# Interface mutations in a minibinder designed against pyrophosphatase PpaX

Target sequence, pyrophosphatase PpaX (possibly a single domain of the protein): MNRAALFDVDGTLADTNHLHVVCWWEALRQAGHDVAMHDIHRAIGLPGEDLLAHLLGDDRDTSEDDGLSAAHTTLYGTYFDRLPPLASAAGLLRELDRRGWRVVLVTSARGDELDALRRAVDADDAITATASSDDVDKGKPAPDPVRHALDLADAPARGAVLVGDTVWDMQAGSRADVACVGLLCGGIPRRDLEGAGARAVYRHPADLLAHLDTSPFAGHTA

Starting minibinder, 91 residues: GEDGIGTFIQPDQNDPNMTNLLLTVGGWKLVFAIEVATLRKMDVDPLVKEMEEEINKHVPNVEVDVDRDARELIFRHGDREVRVSIDDLLR

Folding the sequences together gives this model.
């Protein structure tokens, strides 16, 4: 049975959540929306349309959505050459690959953004596949991206572990019947990650790496 | 000192018929989504007028112009000027 290690990228492998917060804040501000950065932070990880619905409401002027999303992406593009990895992110992926896990990224990023994130993480030699949001009808917290990642890894849900930093990750994994690990480095409290389905919680990639043998990854040694 | 005028160009990753210009001026970061067809036809007078109006909602006394011979959009604020190549926007 194949084993899959499924990884979110923003806030999990790359320290990029607050860059997204500032870029959404600028995009929203340009359009006359005064949205608190704390609220934007809690919405990071949702697909752009769902993020806007979350922050502005379902009854918002949806004709603005494409412009707001383009503004966010364009502002974020100014950082592509300097996205910071989280410490030991590459090492964690390489160690899981060495242990026989198929490593699959599960991300809304694509094109130049995905290229920038992969450069920042710098572990392409250990990554089997990337599940892009373009390949599915529904983004997190729907299970669709996680199920797509399982298909790419040719692995069953019971042979997989999802690592993410948001409640949306935990919900998506749980809905796909995948064991979920939460990381605190994305800024979401432990209680919220556990309440959304995290089976275990670690501070950041280095902490998970140091404790792999007692983590949900240890239970899949087959 | 005072902030200058900054520009950044990114083709739209979701719509090949669009390109995006980030303008930084007067403490604002303003993104303009521009139709590629408008730039290719050099049908830019309405675009320039719309950009100037939108910018001035936030930052007064910004002028937007086009140099058709150079194929450049021109942004002026005070004694500062930045030129953006239309060919770069189309790349």

The site on PpaX comprised a helical stretch from Asp66 to Thr78, a second helical patch bearing Glu26, Arg29 and Gln30, and a polar region around Arg110 and Asp112. All structures and binding changes described here came from computational prediction, and none was measured experimentally.

The starting binder met this surface with three strands and a loop. On strand 1, Phe8 lay against target Thr74, Gly77 and Thr78, with Gln10 beside Thr73 and Thr74. On strand 2, Asn20 touched target Thr74 and Leu22 touched Leu75. Strand 3 residues Trp28 to Val31 spanned both helical patches, while Gln13 and Asn14, in the loop after strand 1, reached target Asp112 and Arg110. Each mutant was built on, and compared with, the best design so far, here called the working design.

## The strands over target Thr74 and Leu75

The Gln10Asn mutant was expected to be a stronger binder than the starting design. On strand 1, glutamine had leaned on target Thr73 and Thr74 and hydrogen-bonded to the Thr74 backbone. Asparagine, shorter by a methylene, gave up Thr73 but stayed against Thr74 and bonded to its side chain instead. Elsewhere, binder Gln13 gained a hydrogen bond to the side chain of target Asp112, and Phe8 slipped off Thr74. A more compact residue may have fitted more easily against the helix. Asn10 entered the working design.

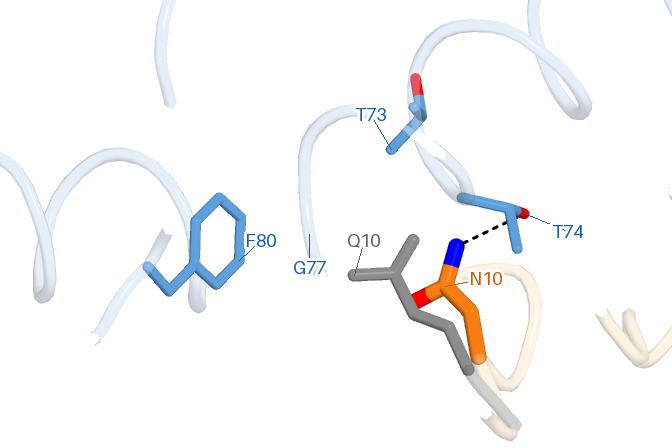
Gln10Asn beside target Thr73, Thr74, Gly77 and Phe80, with the old side chain in gray, the new one in orange and target residues in blue. These views use one predicted model apiece and draw its polar contacts as dashes; the description keeps to bonds found in a majority of the models.

Predicted affinity fell sharply with Asn14His/Asn20Phe/Leu22Tyr/Arg91His. The mutant could not be placed on the target with confidence, so its contacts could not be read. It replaced the loop residue bonded to target Arg110 and put aromatic rings at the strand 2 positions facing Thr74 and Leu75; binder Arg91 had made no lasting contact. Crowding over the helix was a plausible cause, although the four mutations could not be separated.

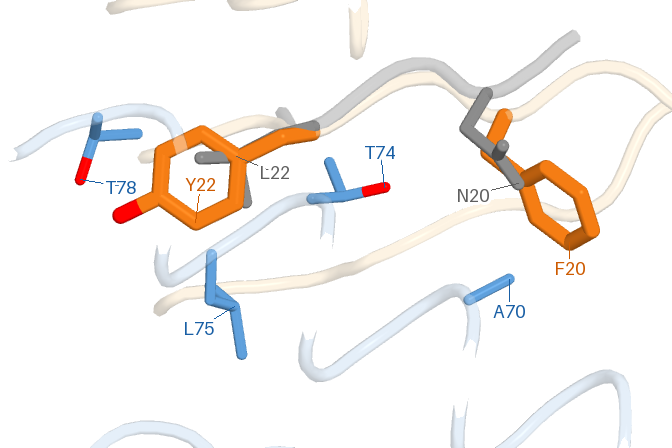
Leu22Tyr and Asn20Phe with target Ala70, Thr74, Leu75 and Thr78.

Val31Ile decreased predicted affinity. On strand 3, valine had nestled among target Ala71, Thr74 and Leu75 while its backbone hydrogen-bonded to Gln30. Isoleucine kept that bond and the Ala71 and Leu75 contacts, but packed against Gln30 in place of Thr74, and the neighboring binder Leu30 lost its own packing on Gln30. The space between the target helices seemed to have little room for even one more carbon. Val31 was retained.

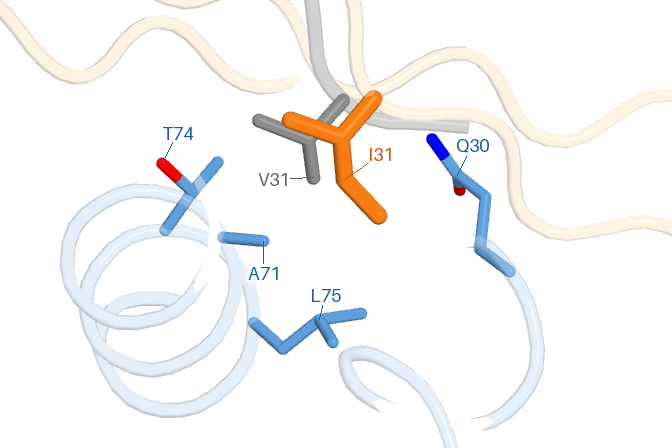
Val31Ile among target Gln30, Ala71, Thr74 and Leu75.

With Ala33Arg, predicted affinity increased. Alanine, further along strand 3, had made no persistent contact, whereas arginine reached far enough to lie against target Asp66. Binder Gln13 meanwhile lost its bond to the Asp112 side chain. No salt bridge was seen for Arg33, but a long, positively charged side chain may have suited this acidic end of the helical stretch. The mutation was carried forward.

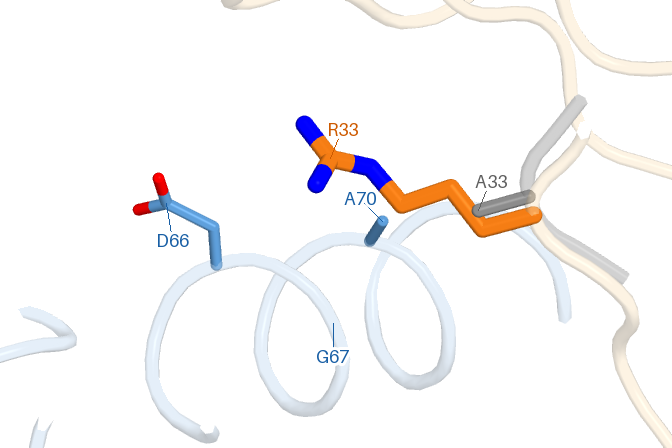
Ala33Arg near target Asp66, Gly67 and Ala70.

Leu22Ala/Leu30Val/Val31Ala/Glu54Val left predicted affinity essentially unchanged. Ala22 still touched target Leu75 and added Thr74, while Ala31 lost Thr74 but kept Ala71, Leu75 and the backbone bond to Gln30. Val30 only grazed the target, and Val54, on helix 2, lost the glutamate's faint contact with Gln30. The rest of the interface shifted: binder Phe8 reached Phe80, Gln13 took over the bond to Arg110, Asn14 turned to Asp66, and Trp28 and Lys29 left Arg29 and Glu26, respectively. Smaller central side chains thus appeared tolerable in this combination, perhaps because new contacts offset the losses. The mutant was not adopted.

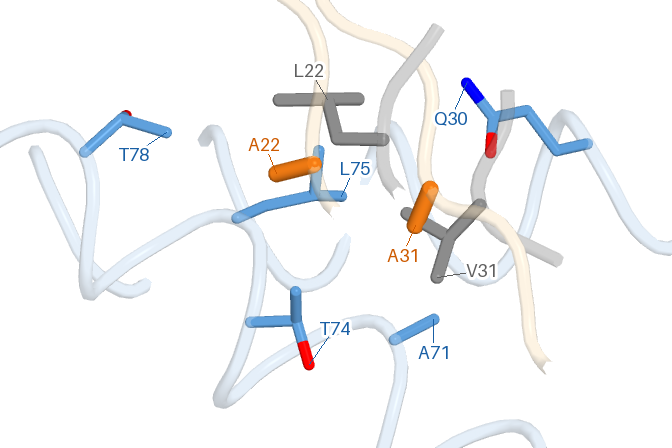
Val31Ala and Leu22Ala with target Gln30, Ala71, Thr74, Leu75 and Thr78.

A much weaker binder was predicted for Phe8Glu/Asn20Tyr/Leu30His. The Phe8 ring had covered target Thr74, Gly77 and Thr78, but glutamate merely brushed Thr78. Tyr20 lay on Ala70 rather than Thr74, and His30 remained against Gln30. Binder Trp28 and Arg33 also lost their contacts with Arg29 and Asp66. Glycine leaves a flat patch on a helix that an aromatic ring can cover well, so exchanging the ring for a carboxylate probably contributed, though that change was not tested alone.

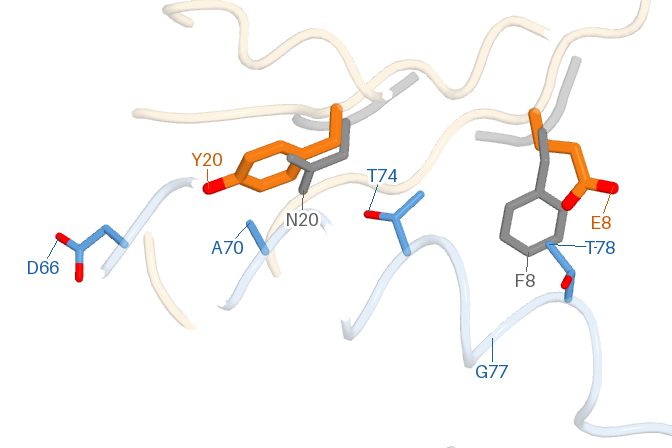
Phe8Glu and Asn20Tyr with target Asp66, Ala70, Thr74, Gly77 and Thr78.

Phe8Tyr/Asn10Asp/Lys29Glu/Arg33Asn caused a large decrease in predicted affinity, and no reliable bound arrangement emerged. The mutations added a hydroxyl to the ring over target Gly77, set a negative charge beside Thr74, reversed the charge next to Glu26 and removed the arginine near Asp66. A more negative binder may have been repelled by these acidic target residues, but no single mutation could be blamed.

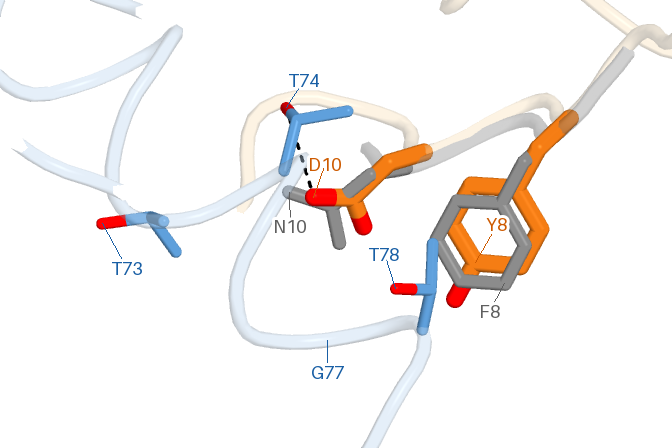
Phe8Tyr and Asn10Asp with target Thr73, Thr74, Gly77 and Thr78.

## The loops flanking strand 1, and strand 2

Asp12Phe was expected to be a far weaker binder. In the loop after strand 1, aspartate had made only glancing contact with target Ala70. Phenylalanine packed against Gly77, Phe80 and Asp112 in an altered binding pose, so new contacts did not amount to a better predicted interface. Aspartate often stabilizes turns, and a hydrophobic replacement may have disturbed the loop or drawn it toward another surface.

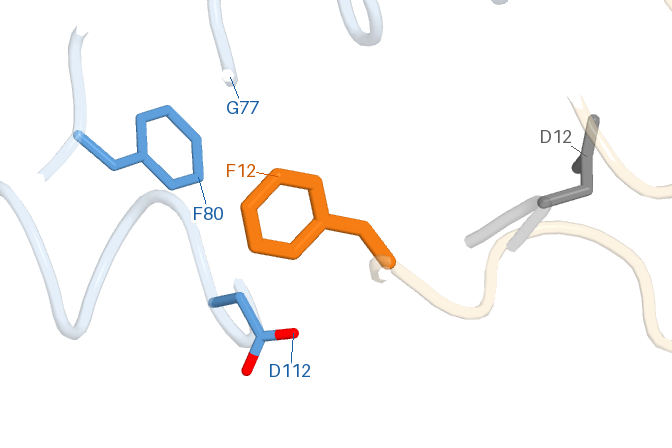
Asp12Phe with target Gly77, Phe80 and Asp112, the old binder superposed on the new pose.

Gly4Glu made no appreciable difference to predicted affinity. Neither residue held a contact with the target from this loop near the binder's N terminus, consistent with the added charge lying outside the interface. The working design kept Gly4.

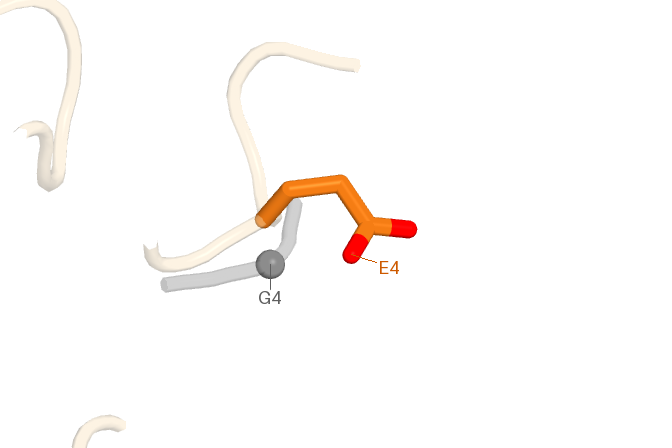
Gly4Glu, with no target residue near enough to be drawn.

On its own, Leu22Tyr lowered predicted affinity steeply. Leucine had rested on target Leu75 from strand 2, and with tyrosine the complex could no longer be modelled with confidence. This mutation might therefore have sufficed to explain the earlier four-site mutant that contained it. Since alanine had been tolerated here in combination, the likely problem was the bulk or polar tip of tyrosine rather than the loss of leucine.

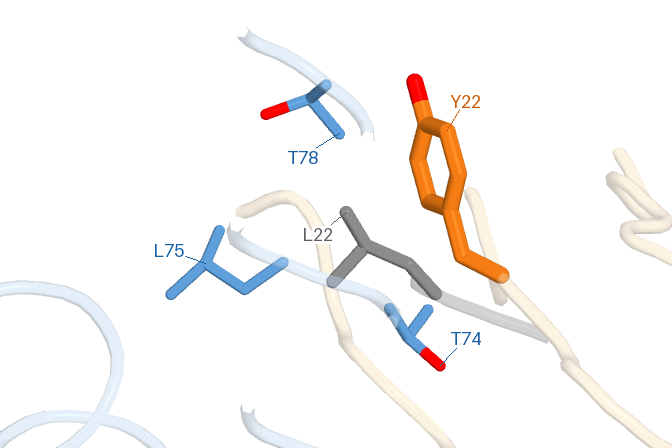
Leu22Tyr facing target Thr74, Leu75 and Thr78.

For Asp12Ile, the prediction was a much weaker binder. Isoleucine exchanged the light touch on target Ala70 for packing against Thr73 and Phe80. The pose shifted, and the binder lost both the Asn14 hydrogen bond to Arg110 and the Arg33 contact with Asp66. Two differently shaped hydrophobic residues had now moved toward Phe80 at a large predicted cost, suggesting that Asp12 helped keep the loop in place despite its minimal contact.

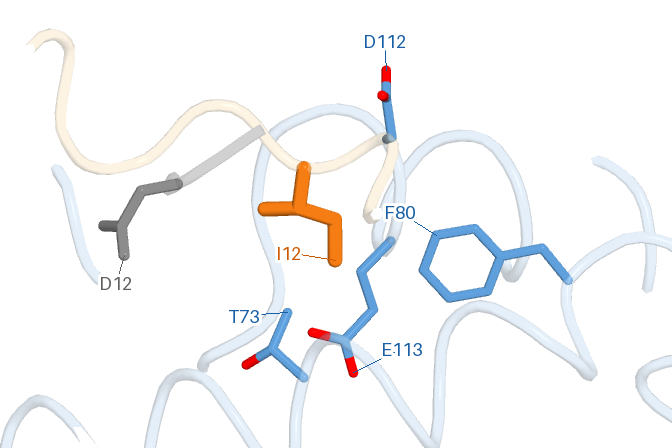
Asp12Ile with target Thr73, Phe80, Asp112 and Glu113, the old binder superposed on the new pose.

Predicted affinity stayed about level with Pro11Lys. Neither the proline nor the lysine engaged the target consistently from this loop position. The proline's rigidity appeared dispensable, but the new charge found no partner, and the mutant was set aside.

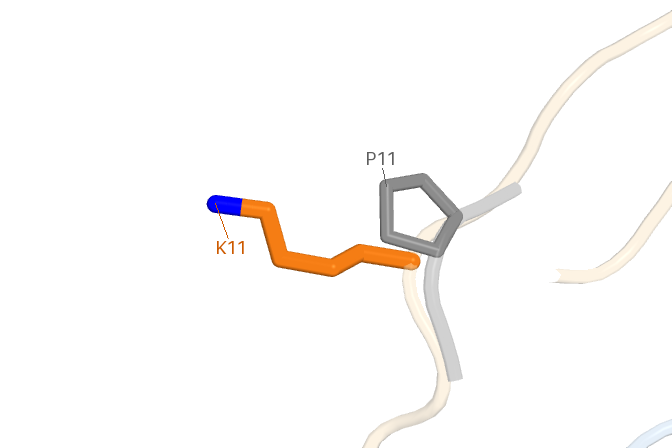
Pro11Lys, with no target residue within drawing range.

## Strand 3 near target Asp66 and Gln30

Arg33Ile produced a large drop in predicted affinity. Isoleucine packed against target Gly67 and Ala70 instead of Asp66. Binder Gln13 gained packing and hydrogen bonds with Asp112, which evidently did not compensate. Together with the earlier change from alanine, this suggested that position 33 benefited from arginine's reach or charge, and that a branched hydrophobic side chain sat poorly against the helix.

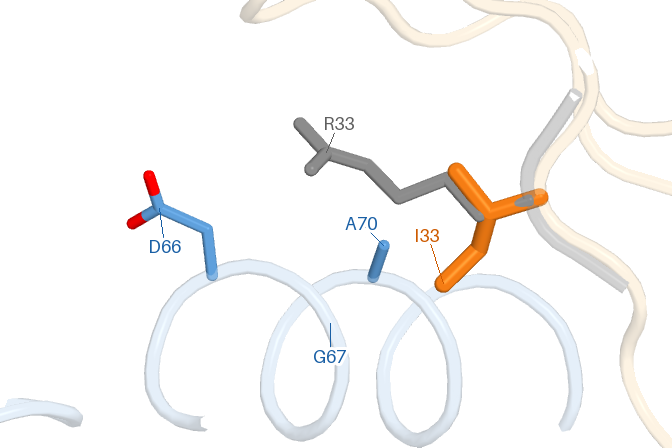
Arg33Ile near target Asp66, Gly67 and Ala70.

The Leu30Asn mutant was expected to bind about as well as the working design. Leucine had packed against target Gln30, which asparagine only skimmed. Binder Trp28 lost Arg29 and Lys29 lost Leu75, while Gln13 gained packing and hydrogen bonds with Asp112. Either these changes balanced or the side chain at position 30 contributed little. The mutation was not kept.

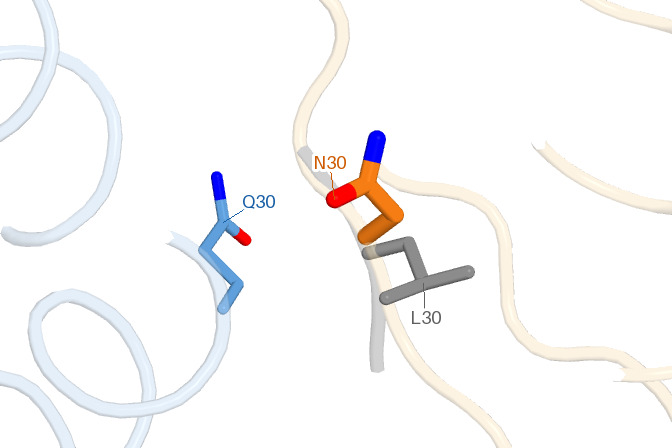
Leu30Asn beside target Gln30.

## The loop facing target Arg110 and Asp112

Asn14Asp/Leu30Ile/Glu54Arg was expected to be a stronger binder. In the loop, the Asn14 hydrogen bond to target Arg110 became a salt bridge from Asp14, a residue of nearly the same shape. Ile30 touched target Gln30 more lightly than leucine had, and Arg54 remained as marginal there as glutamate. Binder Lys29 gained a backbone hydrogen bond to Gln30, and Arg33 left Asp66, resting on Ala70. The salt bridge offered the simplest explanation, but its effect was not isolated. All three mutations joined the working design.

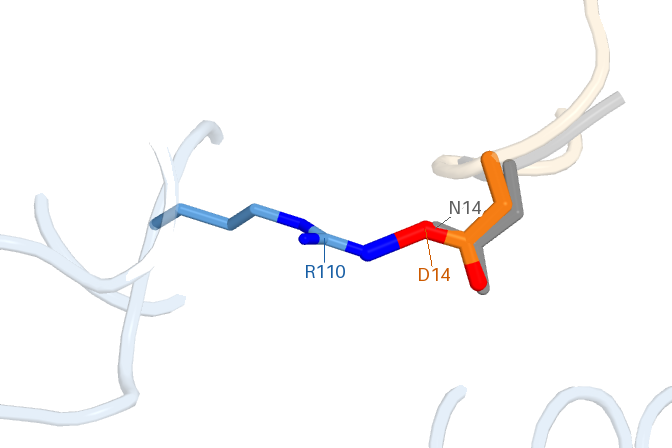
Asn14Asp facing target Arg110.

Predicted affinity decreased greatly with Asn10Phe/Asp12Phe/Asp14Glu/Arg33Glu. Phe10 spread over target Thr73, Thr74, Gly77 and Phe80 but lost the hydrogen bond to Thr74, and Phe12 again moved to Phe80 and Asp112. Glu14 preserved the salt bridge with Arg110, whereas Glu33 made only faint contact with Gly67 and Ala70 and brought a negative charge toward Asp66. Asp12Phe had already been very costly alone, so the effects of the other mutations remained uncertain.

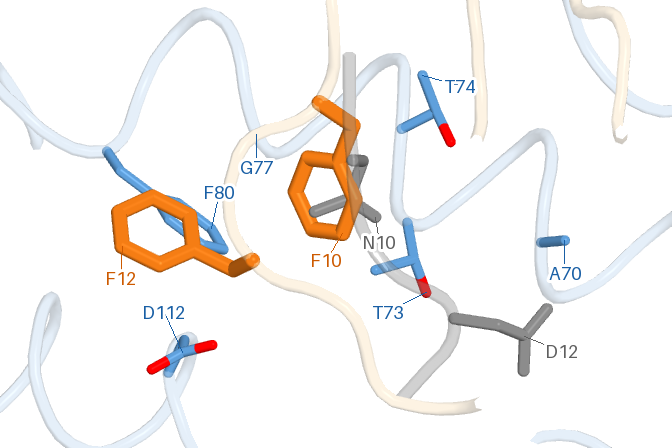
Asn10Phe and Asp12Phe with target Ala70, Thr73, Thr74, Gly77, Phe80 and Asp112.

Pro11Lys, repeated in the updated working design, again left predicted affinity largely unaltered. Like the proline, the lysine formed no stable contact, and binder Asn10 lost its hydrogen bond to target Thr74 at no evident cost. The working design was left as it stood.

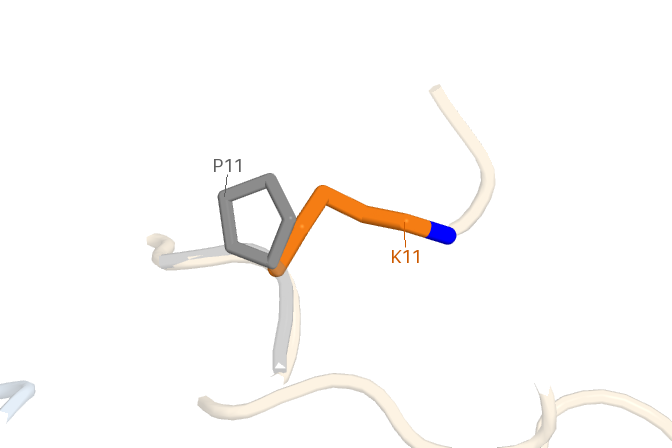
Pro11Lys in the Asp14 background, with no target residue close enough to be shown.

Ile5Met/Asn10Gly/Pro11Lys/Val36Lys increased predicted affinity. Position 5, in the N-terminal loop, and position 36, on helix 1, made no regular target contact before or after mutation. Gly10 gave up the asparagine's hydrogen bond and barely met target Thr74, but Lys11 now formed a salt bridge with Asp112. Lysine alone had twice failed to make this pair, so the adjacent glycine may have given the backbone freedom to orient it. That remained an inference, since the two distant mutations could also have contributed. All four were retained.

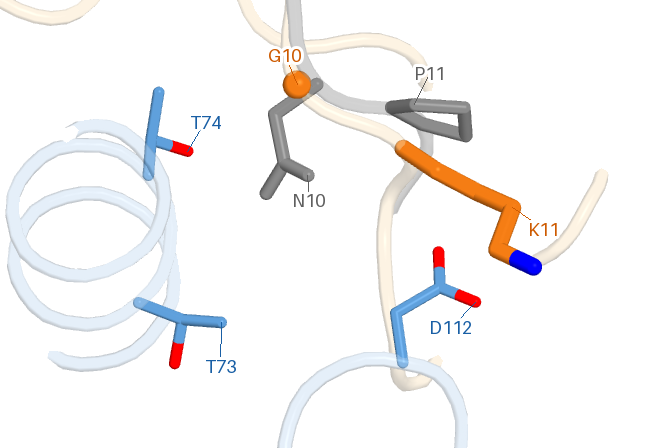
Asn10Gly and Pro11Lys with target Thr73, Thr74 and Asp112.

## The assembled interface

This last mutant was the best design overall. It was expected to be a far stronger binder than the starting sequence, and its interface was predicted with confidence. Relative to the start, it carried Ile5Met/Gln10Gly/Pro11Lys/Asn14Asp/Leu30Ile/Ala33Arg/Val36Lys/Glu54Arg.

Final sequence: GEDGMGTFIGKDQDDPNMTNLLLTVGGWKIVFRIEKATLRKMDVDPLVKEMEERINKHVPNVEVDVDRDARELIFRHGDREVRVSIDDLLR

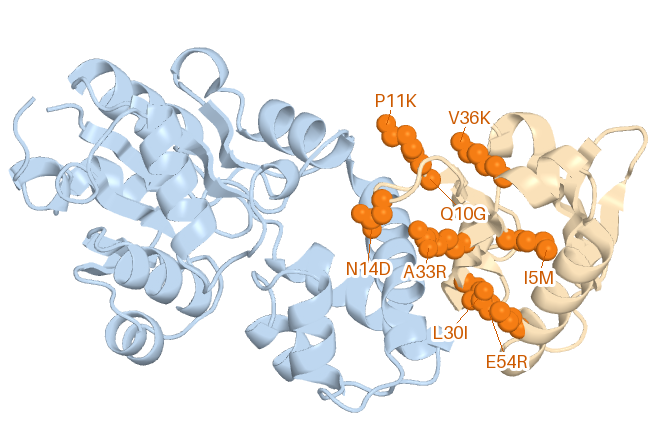
The whole final complex, with the target in pale blue, the binder in pale orange and side chains that differ from the start as orange spheres.

## What the predictions favored against PpaX

Over the central target helix, the predictions favored a close fit with modest side chains. Binder Phe8 covered target Thr74, Gly77 and Thr78, Asn20 met Thr74, Leu22 met Leu75, and Val31 sat among Ala71, Thr74 and Leu75. Position 10 did best with a small residue. Target Gln30 was held by hydrogen bonds from the backbones of binder Lys29 and Val31, and by His58 on helix 2, while Trp28 and Lys29 lay against target Arg29 and Glu26. The side chain at binder position 30 was comparatively free to vary.

At the rim, the predictions favored complementary charge: an acidic residue at binder position 14 for target Arg110, lysine at 11 for Asp112 (paired only in the design with Gly10), and arginine at 33 near Ala70 and Asp66. The clearest changes to avoid, each tested alone, were tyrosine at 22, hydrophobic residues in place of Asp12, isoleucine at 33 and, less severely, isoleucine at 31. Aromatic residues at 10 or 20, replacements for Phe8, and acidic residues at 10, 29 or 33 were also disfavored, though only on the evidence of combined mutants.